Nanobody design against a DUF1819 family protein from Synergistaceae

Target sequence: MPKTDYSARMVSKPFWFIEFKKVMMLLDKSVNYDEIKRISLEENLFGVPKIYRAKEIYNTVSRRAKSLDRRTINLFCSTDLSSSKALALLAVMKTDRLFFEFMYEVYREKIILGDEILDESDINIYMKNKQSQSDKVASWEDCTIKKLVNSYFNFLSDSGFILREGKVNKITPPILANEVEQHLLGLGMKNYLQAITGAR

Starting nanobody, numbered sequentially along the chain: EVQLVESGGGVVQPGGSLRLSCVASRITYIIKTMAWYRQTPGNQRDWLATILRIGISFYADSVKGRFTVSRDNAKNTVYLQMNSLRPEDTALYYCRDQRRNYWGQGTLVTVSS

Modelled complex:
Amino acid sequence: MPKTDYSARMVSKPFWFIEFKKVMMLLDKSVNYDEIKRISLEENLFGVPKIYRAKEIYNTVSRRAKSLDRRTINLFCSTDLSSSKALALLAVMKTDRLFFEFMYEVYREKIILGDEILDESDINIYMKNKQSQSDKVASWEDCTIKKLVNSYFNFLSDSGFILREGKVNKITPPILANEVEQHLLGLGMKNYLQAITGAR
Amino acid sequence: EVQLVESGGGVVQPGGSLRLSCVASRITYIIKTMAWYRQTPGNQRDWLATILRIGISFYADSVKGRFTVSRDNAKNTVYLQMNSLRPEDTALYYCRDQRRNYWGQGTLVTVSS
Repeated sequence: MPKTDYSARMVSKPFWFIEFKKVMMLLDKSVNYDEIKRISLEENLFGVPKIYRAKEIYNTVSRRAKSLDRRTINLFCSTDLSSSKALALLAVMKTDRLFFEFMYEVYREKIILGDEILDESDINIYMKNKQSQSDKVASWEDCTIKKLVNSYFNFLSDSGFILREGKVNKITPPILANEVEQHLLGLGMKNYLQAITGAR
Repeated sequence: EVQLVESGGGVVQPGGSLRLSCVASRITYIIKTMAWYRQTPGNQRDWLATILRIGISFYADSVKGRFTVSRDNAKNTVYLQMNSLRPEDTALYYCRDQRRNYWGQGTLVTVSS
């Protein structure tokens, strides 16, 4: 469970799976973070037109990668696409407390109850509950909350945790590769695994 | 300022292969981070592959295992070997100097019977 306070950073920080994967692959090849940063800024690893965007991407995806142990990095690079996207979302959950709690309290609960649809109202109710529990969340403007709701749908869709069909968002939890699931259990990451799979 | 010229496009049957070349000219330095993209009408350019100066390559999941990017630094040339081509690979293919954000004119690949 993340120890930091709540943040709205997901409003402006996308999932960035391709960029995250590039960083993870370099780490798997034993390239250190200083050299990955140099490649990102000086060689434009992420293919963006402006250096400030490259810096933003590097800072975000490297922070997510740093939340993961070495063996998880290696598994990410060797496993199937669905499991790799789940591990990328795990790194987001490890670095964003509000999003982790959403996954555990709302997304997981939907799976347990057999509810196949994630509505905008589900996230809005969650945000209102957090506003009542946290002065920090209560201080955010309505436009920030709306952007967070959209960001949650974008992260879930990009990771394959929902499937967008018109105006409907169907919950599609991944089936993890056995070796990925067993590794996460061995690390004592049960709450994160429950959030991903809907286990009790 | 670099000039990039793609070549090697053409018409090929499903399951066939093509090798694209991208020659960088008007420069006195070895090209660094290079990439391949493709574009279908009405859509954004899709990233396919990136190759670093040191030879490490990255691939989009849609082409991994079928496409291989390589480079010949002596000729300032980057290649895209495309195998097991499918009709959905039909597109205009671009190379890009990723560091300096220069693009070539593109070479057309058509996969059809």

All structures and binding effects described here were computed, and none were measured.

Trial 1. Think of leucine 52 to isoleucine with serine 57 to glutamate, both in the binder's CDR2, as a predicted upgrade over the starting design. Ile52 rested against the target's Ile39, as leucine had, while Glu57, like serine, only grazed the target's Met25. These unchanged contacts did not explain the gain, and neither replacement could be credited alone. Both were carried forward in the current lead.

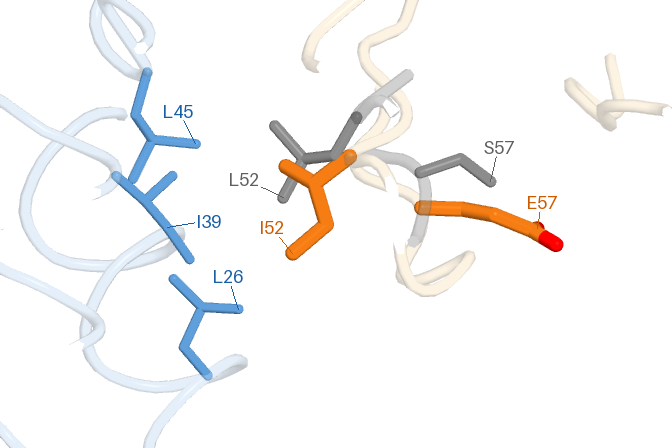
Leucine 52 to isoleucine and serine 57 to glutamate, with old side chains in gray, new ones in orange and the target's Leu26, Ile39 and Leu45 in blue. Here and below, any dashes link polar atoms that lie close in one sampled model; the description keeps to bonds found in a majority of the models.

Trial 2. I'd call arginine 96 to lysine, in CDR3, about neutral for predicted binding. Lysine kept the hydrogen bond to the backbone of the target's loop residue Gly47 but no longer lay against it. The binder's Arg99 also lost its hydrogen bond to the target's Glu42 backbone. Either long, basic side chain seemed adequate here, and Arg96 stayed.

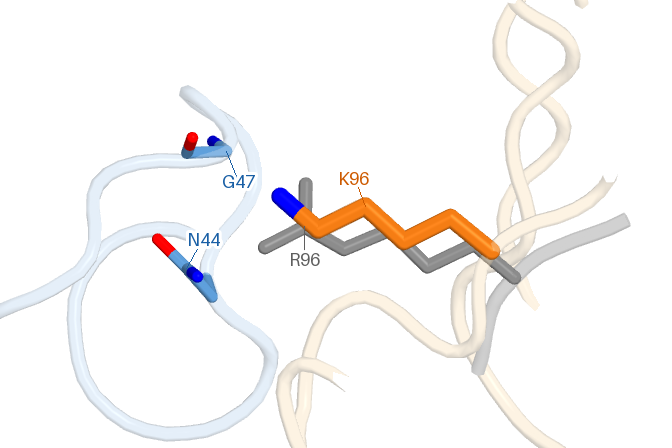
Arginine 96 to lysine, with the target's Asn44 and Gly47.

Trial 3. With threonine 33 to histidine in CDR1 and phenylalanine 58 to alanine in CDR2, the binder was predicted to associate far less readily than the current lead. No reliable binding arrangement emerged. Thr33 had hydrogen-bonded to the target's Glu43, and Phe58 had nestled against its Lys22, Met25, Leu26 and Leu45. Alanine would leave that largely nonpolar patch uncovered and histidine might crowd Glu43, but the two effects could not be separated.

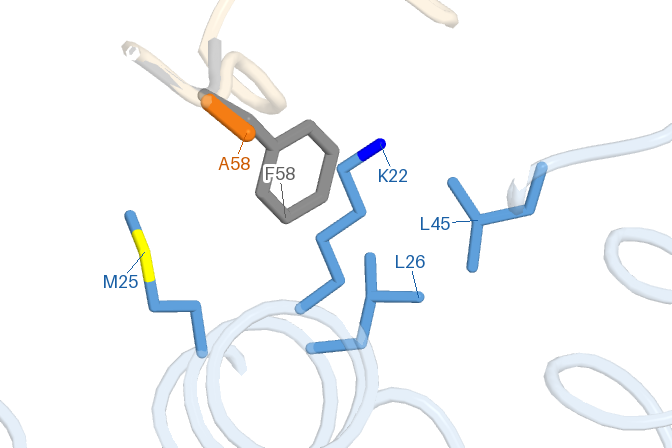
Phenylalanine 58 to alanine, overlaid on the earlier design's pose, with the target's Lys22, Met25, Leu26 and Leu45.

Trial 4. In the variant combining phenylalanine 58 to proline with glutamine 98 to alanine in CDR3, the predicted hold on the target was far weaker than in the current lead. Its placement was uncertain. Proline removed the aromatic ring and could distort the binder's backbone, while alanine lacked the amide with which Gln98 had reached the target's Asn44 backbone. Either change might have been responsible.

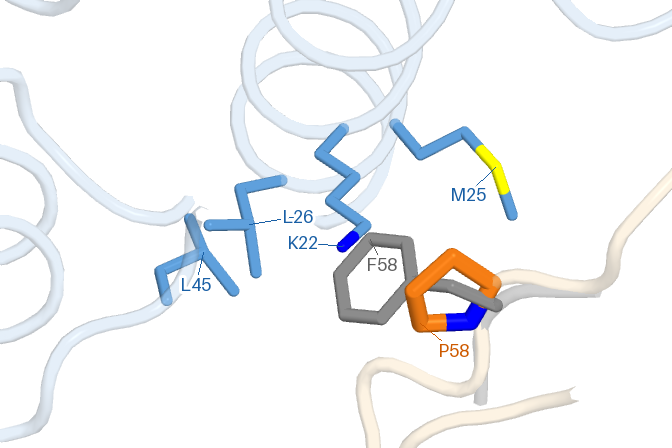
Phenylalanine 58 to proline, superimposed on the earlier design's pose, with the target's Lys22, Met25, Leu26 and Leu45.

Trial 5. Here isoleucine 54 to phenylalanine, in CDR2, lowered predicted binding. Isoleucine had only brushed the target's Val31, and the ring instead made glancing contact with its Glu35 and Arg38. A larger hydrophobic group probably found little to bury beside those charged residues, although such faint contacts left the cause uncertain. Ile54 stayed.

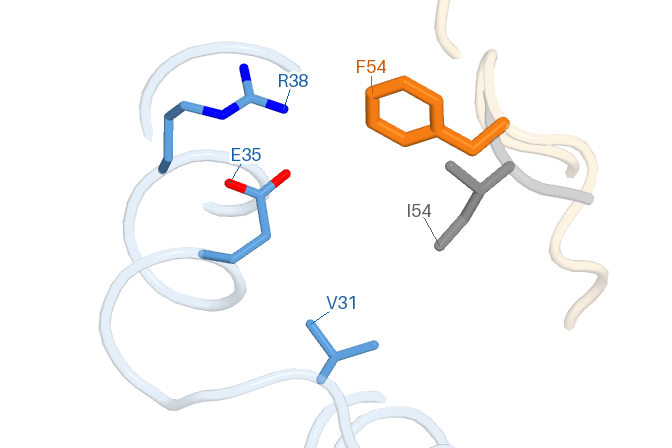
Isoleucine 54 to phenylalanine, with the target's Val31, Glu35 and Arg38.

Trial 6. Think of phenylalanine 58 to glutamate with glutamine 98 to asparagine as a large downgrade in predicted binding. The variant could not be placed dependably. Glutamate would bring a charge to the target's Met25, Leu26 and Leu45, a cost that nearby Lys22 might not repay. Asparagine kept the amide of Gln98 but shortened its reach toward the target's Asn44. Their separate effects remained unknown.

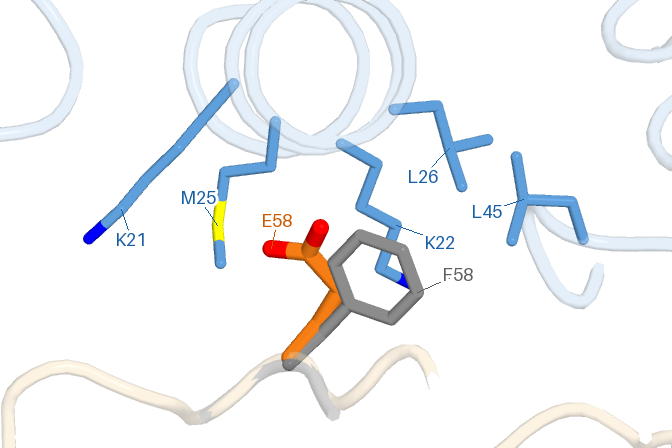
Phenylalanine 58 to glutamate, laid over the earlier design's pose, with the target's Lys21, Lys22, Met25, Leu26 and Leu45.

Trial 7. I'd call isoleucine 56 to lysine in CDR2, with arginine 99 to lysine in CDR3, a heavy loser for predicted binding. No convincing complex resulted. Ile56 had leaned on the target's Leu26 and Lys29, so lysine there would trade nonpolar contact for possible charge repulsion. Arg99 had hydrogen-bonded to the target's Glu42 backbone and lain against Glu43. This trial alone could not assign the loss.

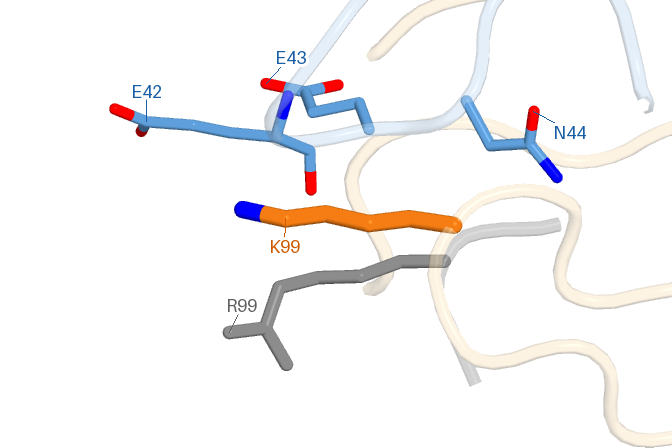
Arginine 99 to lysine, overlaid on the earlier design's pose, with the target's Glu42, Glu43 and Asn44.

Trial 8. With arginine 99 to lysine alone, the binder was predicted to associate about as readily as the current lead. Lysine reproduced both the hydrogen bond to the target's Glu42 backbone and the contact with Glu43. That tolerance pointed to Lys56 as the likely problem in trial 7. The current lead was unchanged.

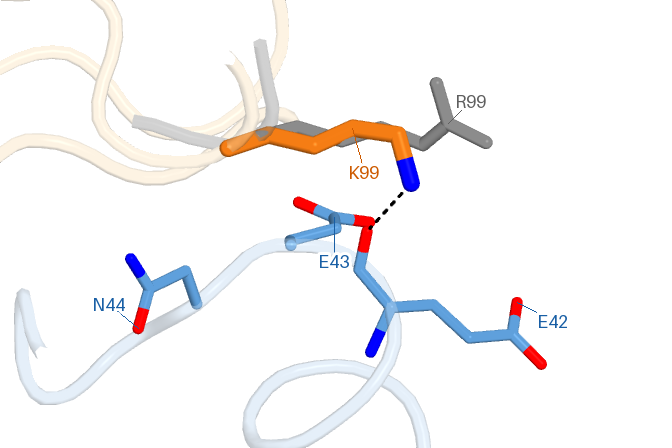
Arginine 99 to lysine, with the target's Glu42, Glu43 and Asn44.

Trial 9. In the arginine 99 to valine variant, the modelled bond with the target was far stronger than in the current lead. Valine still sat against the target's Glu43 but gave up the hydrogen bond to the Glu42 backbone. The binder's Arg53 gained a salt bridge to Glu43, while its Thr33 lost a hydrogen bond to that side chain. A compact, uncharged residue may have fitted this helix end better than flexible arginine or lysine. Val99 joined the current lead.

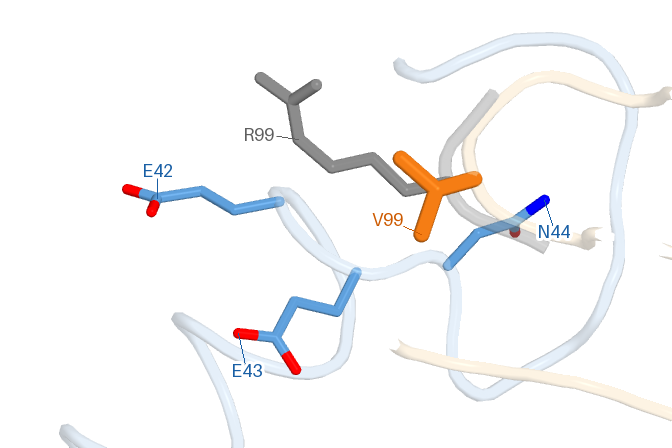
Arginine 99 to valine, with the target's Glu42, Glu43 and Asn44.

Trial 10. Here isoleucine 52 to phenylalanine sharply lowered predicted binding. The variant had no trustworthy position on the target. Both leucine and isoleucine had fitted against the target's Ile39, so hydrophobic character alone was evidently insufficient. The rigid ring was probably too bulky for the space.

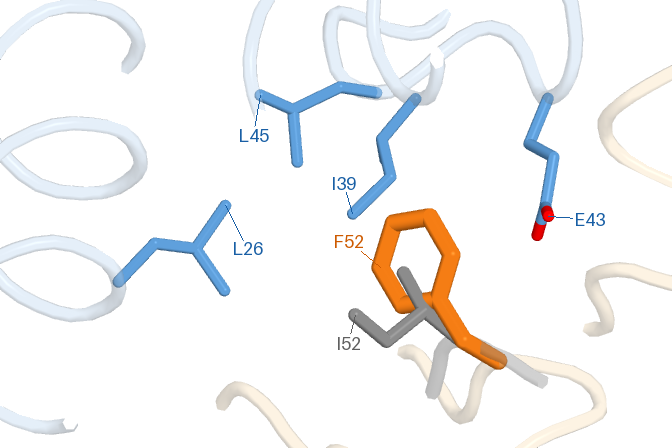
Isoleucine 52 to phenylalanine, with the target's Leu26, Ile39, Glu43 and Leu45.

Trial 11. Think of phenylalanine 58 to isoleucine as a major downgrade in expected binding. Isoleucine still met the target's Lys22, Met25 and Leu26 but missed Leu45. The binder's framework Lys64 gained a hydrogen bond to the target's Cys77 backbone and no longer sat near the like-charged Lys21, yet this did not compensate. This single replacement suggested that the ring mattered for spanning from the target's helix to its loop.

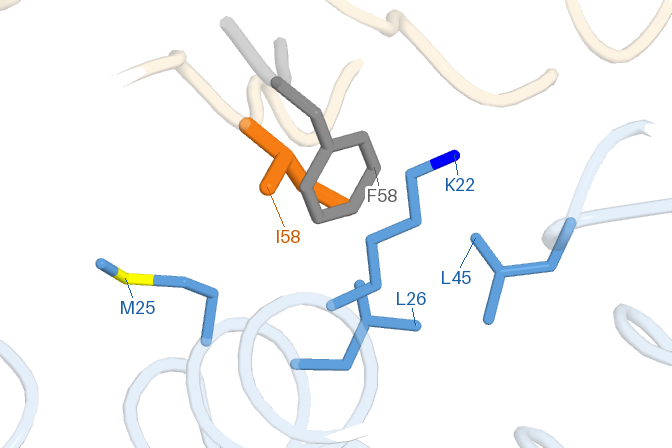
Phenylalanine 58 to isoleucine, with the target's Lys22, Met25, Leu26 and Leu45.

Trial 12. I'd call arginine 53 to lysine with isoleucine 56 to lysine, both in CDR2, a big loser for modelled binding. The way the variant would sit was unresolved. Arg53 had formed a salt bridge with the target's Glu43 while lying near its like-charged Arg38, and lysine preserved that charge. Lys56 again put a positive group where isoleucine had met the target's Leu26 and Lys29, making it the stronger suspect.

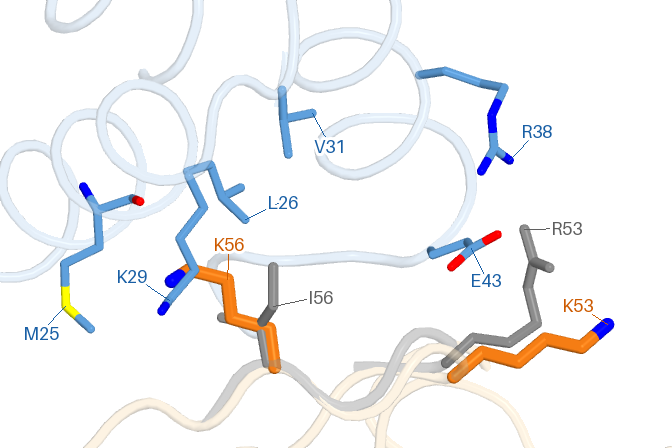
Arginine 53 to lysine and isoleucine 56 to lysine, superimposed on the earlier design's pose, with the target's Leu26, Lys29, Arg38 and Glu43.

Trial 13. With isoleucine 52 to asparagine, the binder was expected to associate far less readily than the current lead. Asparagine made no lasting contact with the target, abandoning Ile39, and the binder's Lys32 came away from the target's Glu43. A polar amide was probably a poor partner for the hydrocarbon side chain of Ile39. Together with trial 10, this suggested that position 52 needed both moderate size and nonpolar character.

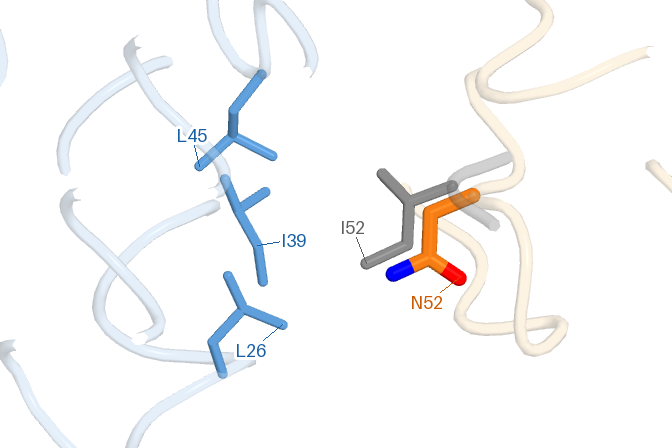
Isoleucine 52 to asparagine, with the target's Leu26, Ile39 and Leu45.

Trial 14. In the variant with threonine 33 to alanine and phenylalanine 58 to tyrosine, the computed attachment was much weaker than in the current lead. Thr33 had hydrogen-bonded to the target's Glu43 backbone; alanine touched Glu43 and bonded through its own backbone, as the binder's Arg53 now also did. Tyrosine added a hydrogen bond to the target's Lys22 backbone and kept Lys22, Met25 and Leu45, but lost Leu26. Its hydroxyl may have displaced the ring, though the missing threonine could also have mattered.

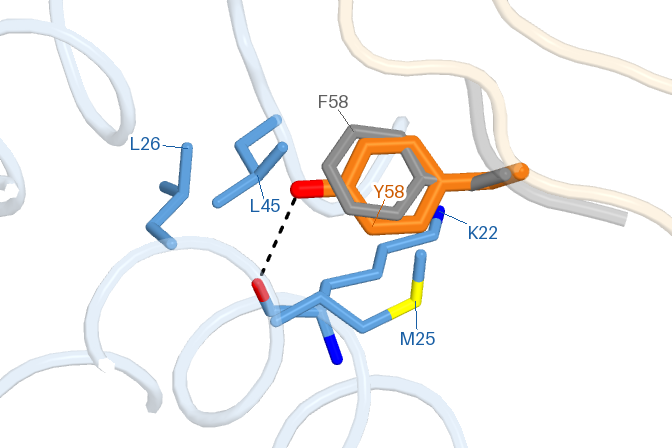
Phenylalanine 58 to tyrosine, with the target's Lys22, Met25, Leu26 and Leu45.

Trial 15. Here arginine 53 to lysine, made alone, kept predicted binding about steady. Lysine only skimmed the target's Glu43, losing the salt bridge but also the close approach to Arg38. The binder's Lys64 likewise no longer neighbored the target's Lys21. Lost attraction and relieved repulsion may have balanced out. The result further implicated Lys56 in trial 12, and Arg53 stayed.

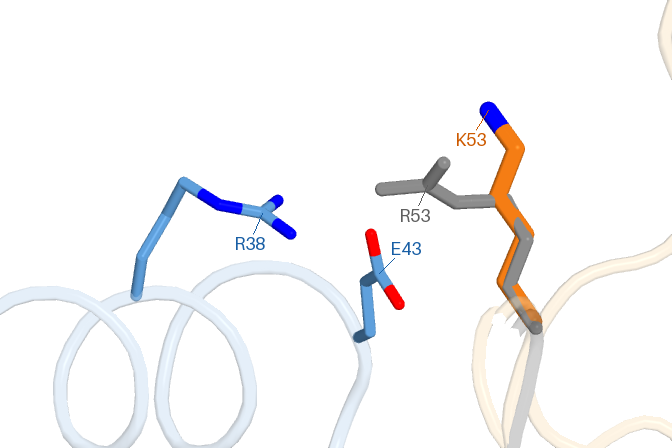
Arginine 53 to lysine, with the target's Arg38 and Glu43.

Trial 16. Think of arginine 53 to leucine as a roughly neutral replacement for predicted binding. Leucine made only faint contact with the target's Glu43, with neither the salt bridge nor the repulsion from Arg38. Position 53 therefore seemed not to need a charge, and the salt bridge was unlikely to explain the large gain in trial 9. The current lead was retained.

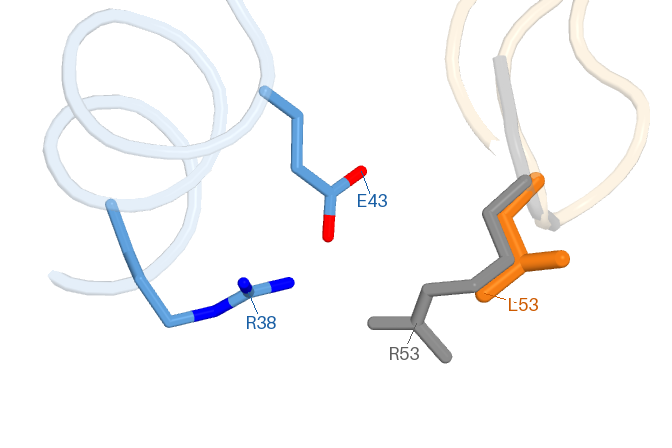
Arginine 53 to leucine, with the target's Arg38 and Glu43.

Trial 17. I'd call isoleucine 56 to alanine with phenylalanine 58 to leucine a loser for predicted binding. Alanine scarcely reached the target's Leu26 and Lys29, and leucine kept Lys22, Met25 and Leu26 but missed Leu45. Elsewhere, the binder's Lys32 left the target's Glu43 and its Gln98 left Gly47. The binder's Thr33 switched its hydrogen bond from the backbone to the side chain of Glu43, and its Lys64 bonded to the target's Cys77 backbone. Thinner nonpolar coverage plausibly caused the decline, though neither replacement was isolated.

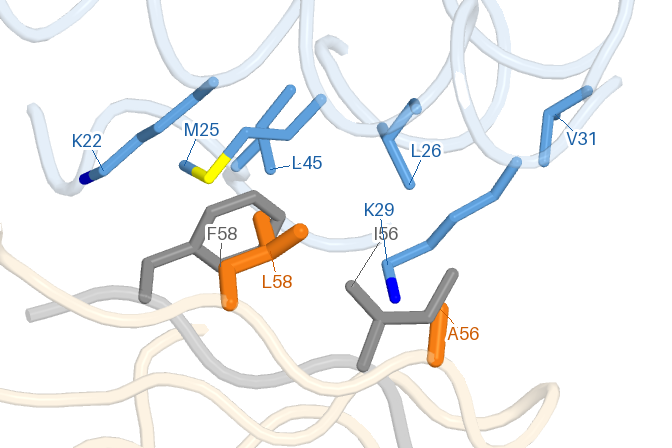
Isoleucine 56 to alanine and phenylalanine 58 to leucine, with the target's Lys22, Met25, Leu26, Lys29 and Leu45.

Trial 18. With isoleucine 56 to leucine and phenylalanine 58 to tryptophan, the binder was predicted to associate much less readily than the current lead. Both new side chains kept their predecessors' partners, but other contacts disappeared. The binder's Trp47 left the target's Lys22, its Ile52 left Ile39, and its Asp61 lost a salt bridge to Lys21. The larger ring may have propped the surfaces apart, although a contribution from Leu56 could not be excluded.

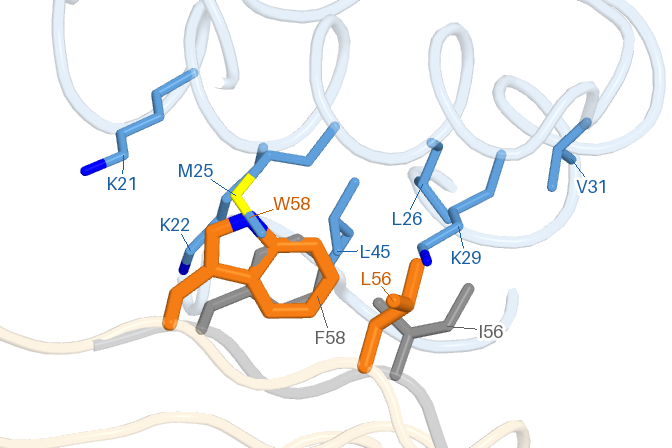
Isoleucine 56 to leucine and phenylalanine 58 to tryptophan, with the target's Lys22, Met25, Leu26, Lys29 and Leu45.

The best design overall came from trial 9 and carried leucine 52 to isoleucine, serine 57 to glutamate and arginine 99 to valine. Its interface was modelled with confidence, and its predicted binding was far better than that of the starting nanobody.

Final sequence: EVQLVESGGGVVQPGGSLRLSCVASRITYIIKTMAWYRQTPGNQRDWLATIIRIGIEFYADSVKGRFTVSRDNAKNTVYLQMNSLRPEDTALYYCRDQVRNYWGQGTLVTVSS

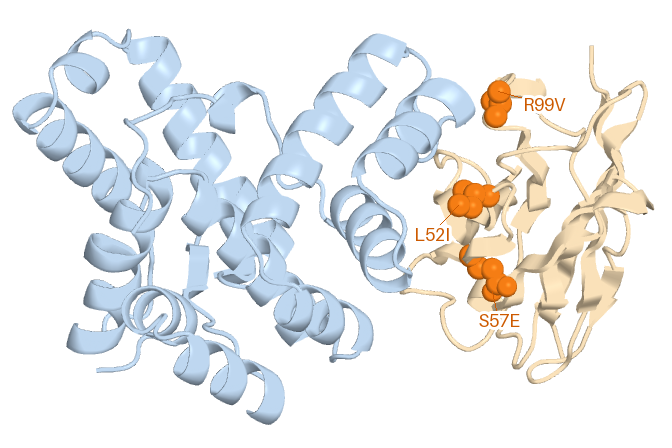
The whole final complex, with the target in pale blue, the binder in pale orange and side chains that differ from the start as orange spheres.

For this target, the predictions favored closely fitted nonpolar side chains in CDR2. The binder's Phe58 spanned the target's Lys22, Met25, Leu26 and Leu45, and every variant that replaced it fared worse, although only isoleucine was tried alone. Position 52 called for a medium aliphatic residue against the target's Ile39, and Ile56 suited the target's Leu26 and Lys29. In CDR3, compact valine at 99 beside the target's Glu43 was preferred to arginine or lysine.

Around this core, the binder's Lys32 and Thr33 met the target's Glu43, while its Gln98 and Arg96 hydrogen-bonded to the backbone of the target's Asn44 and Gly47. Its framework contributed Trp47 against the target's Ile18 and Lys22, and Asp61 against Lys21 and Leu81. Position 53 tolerated lysine or leucine, and 96 tolerated lysine. The predictions argued against phenylalanine at 52 or 54, asparagine at 52, probably a positive charge at 56, and giving up the fit of Phe58 for extra hydrogen bonds.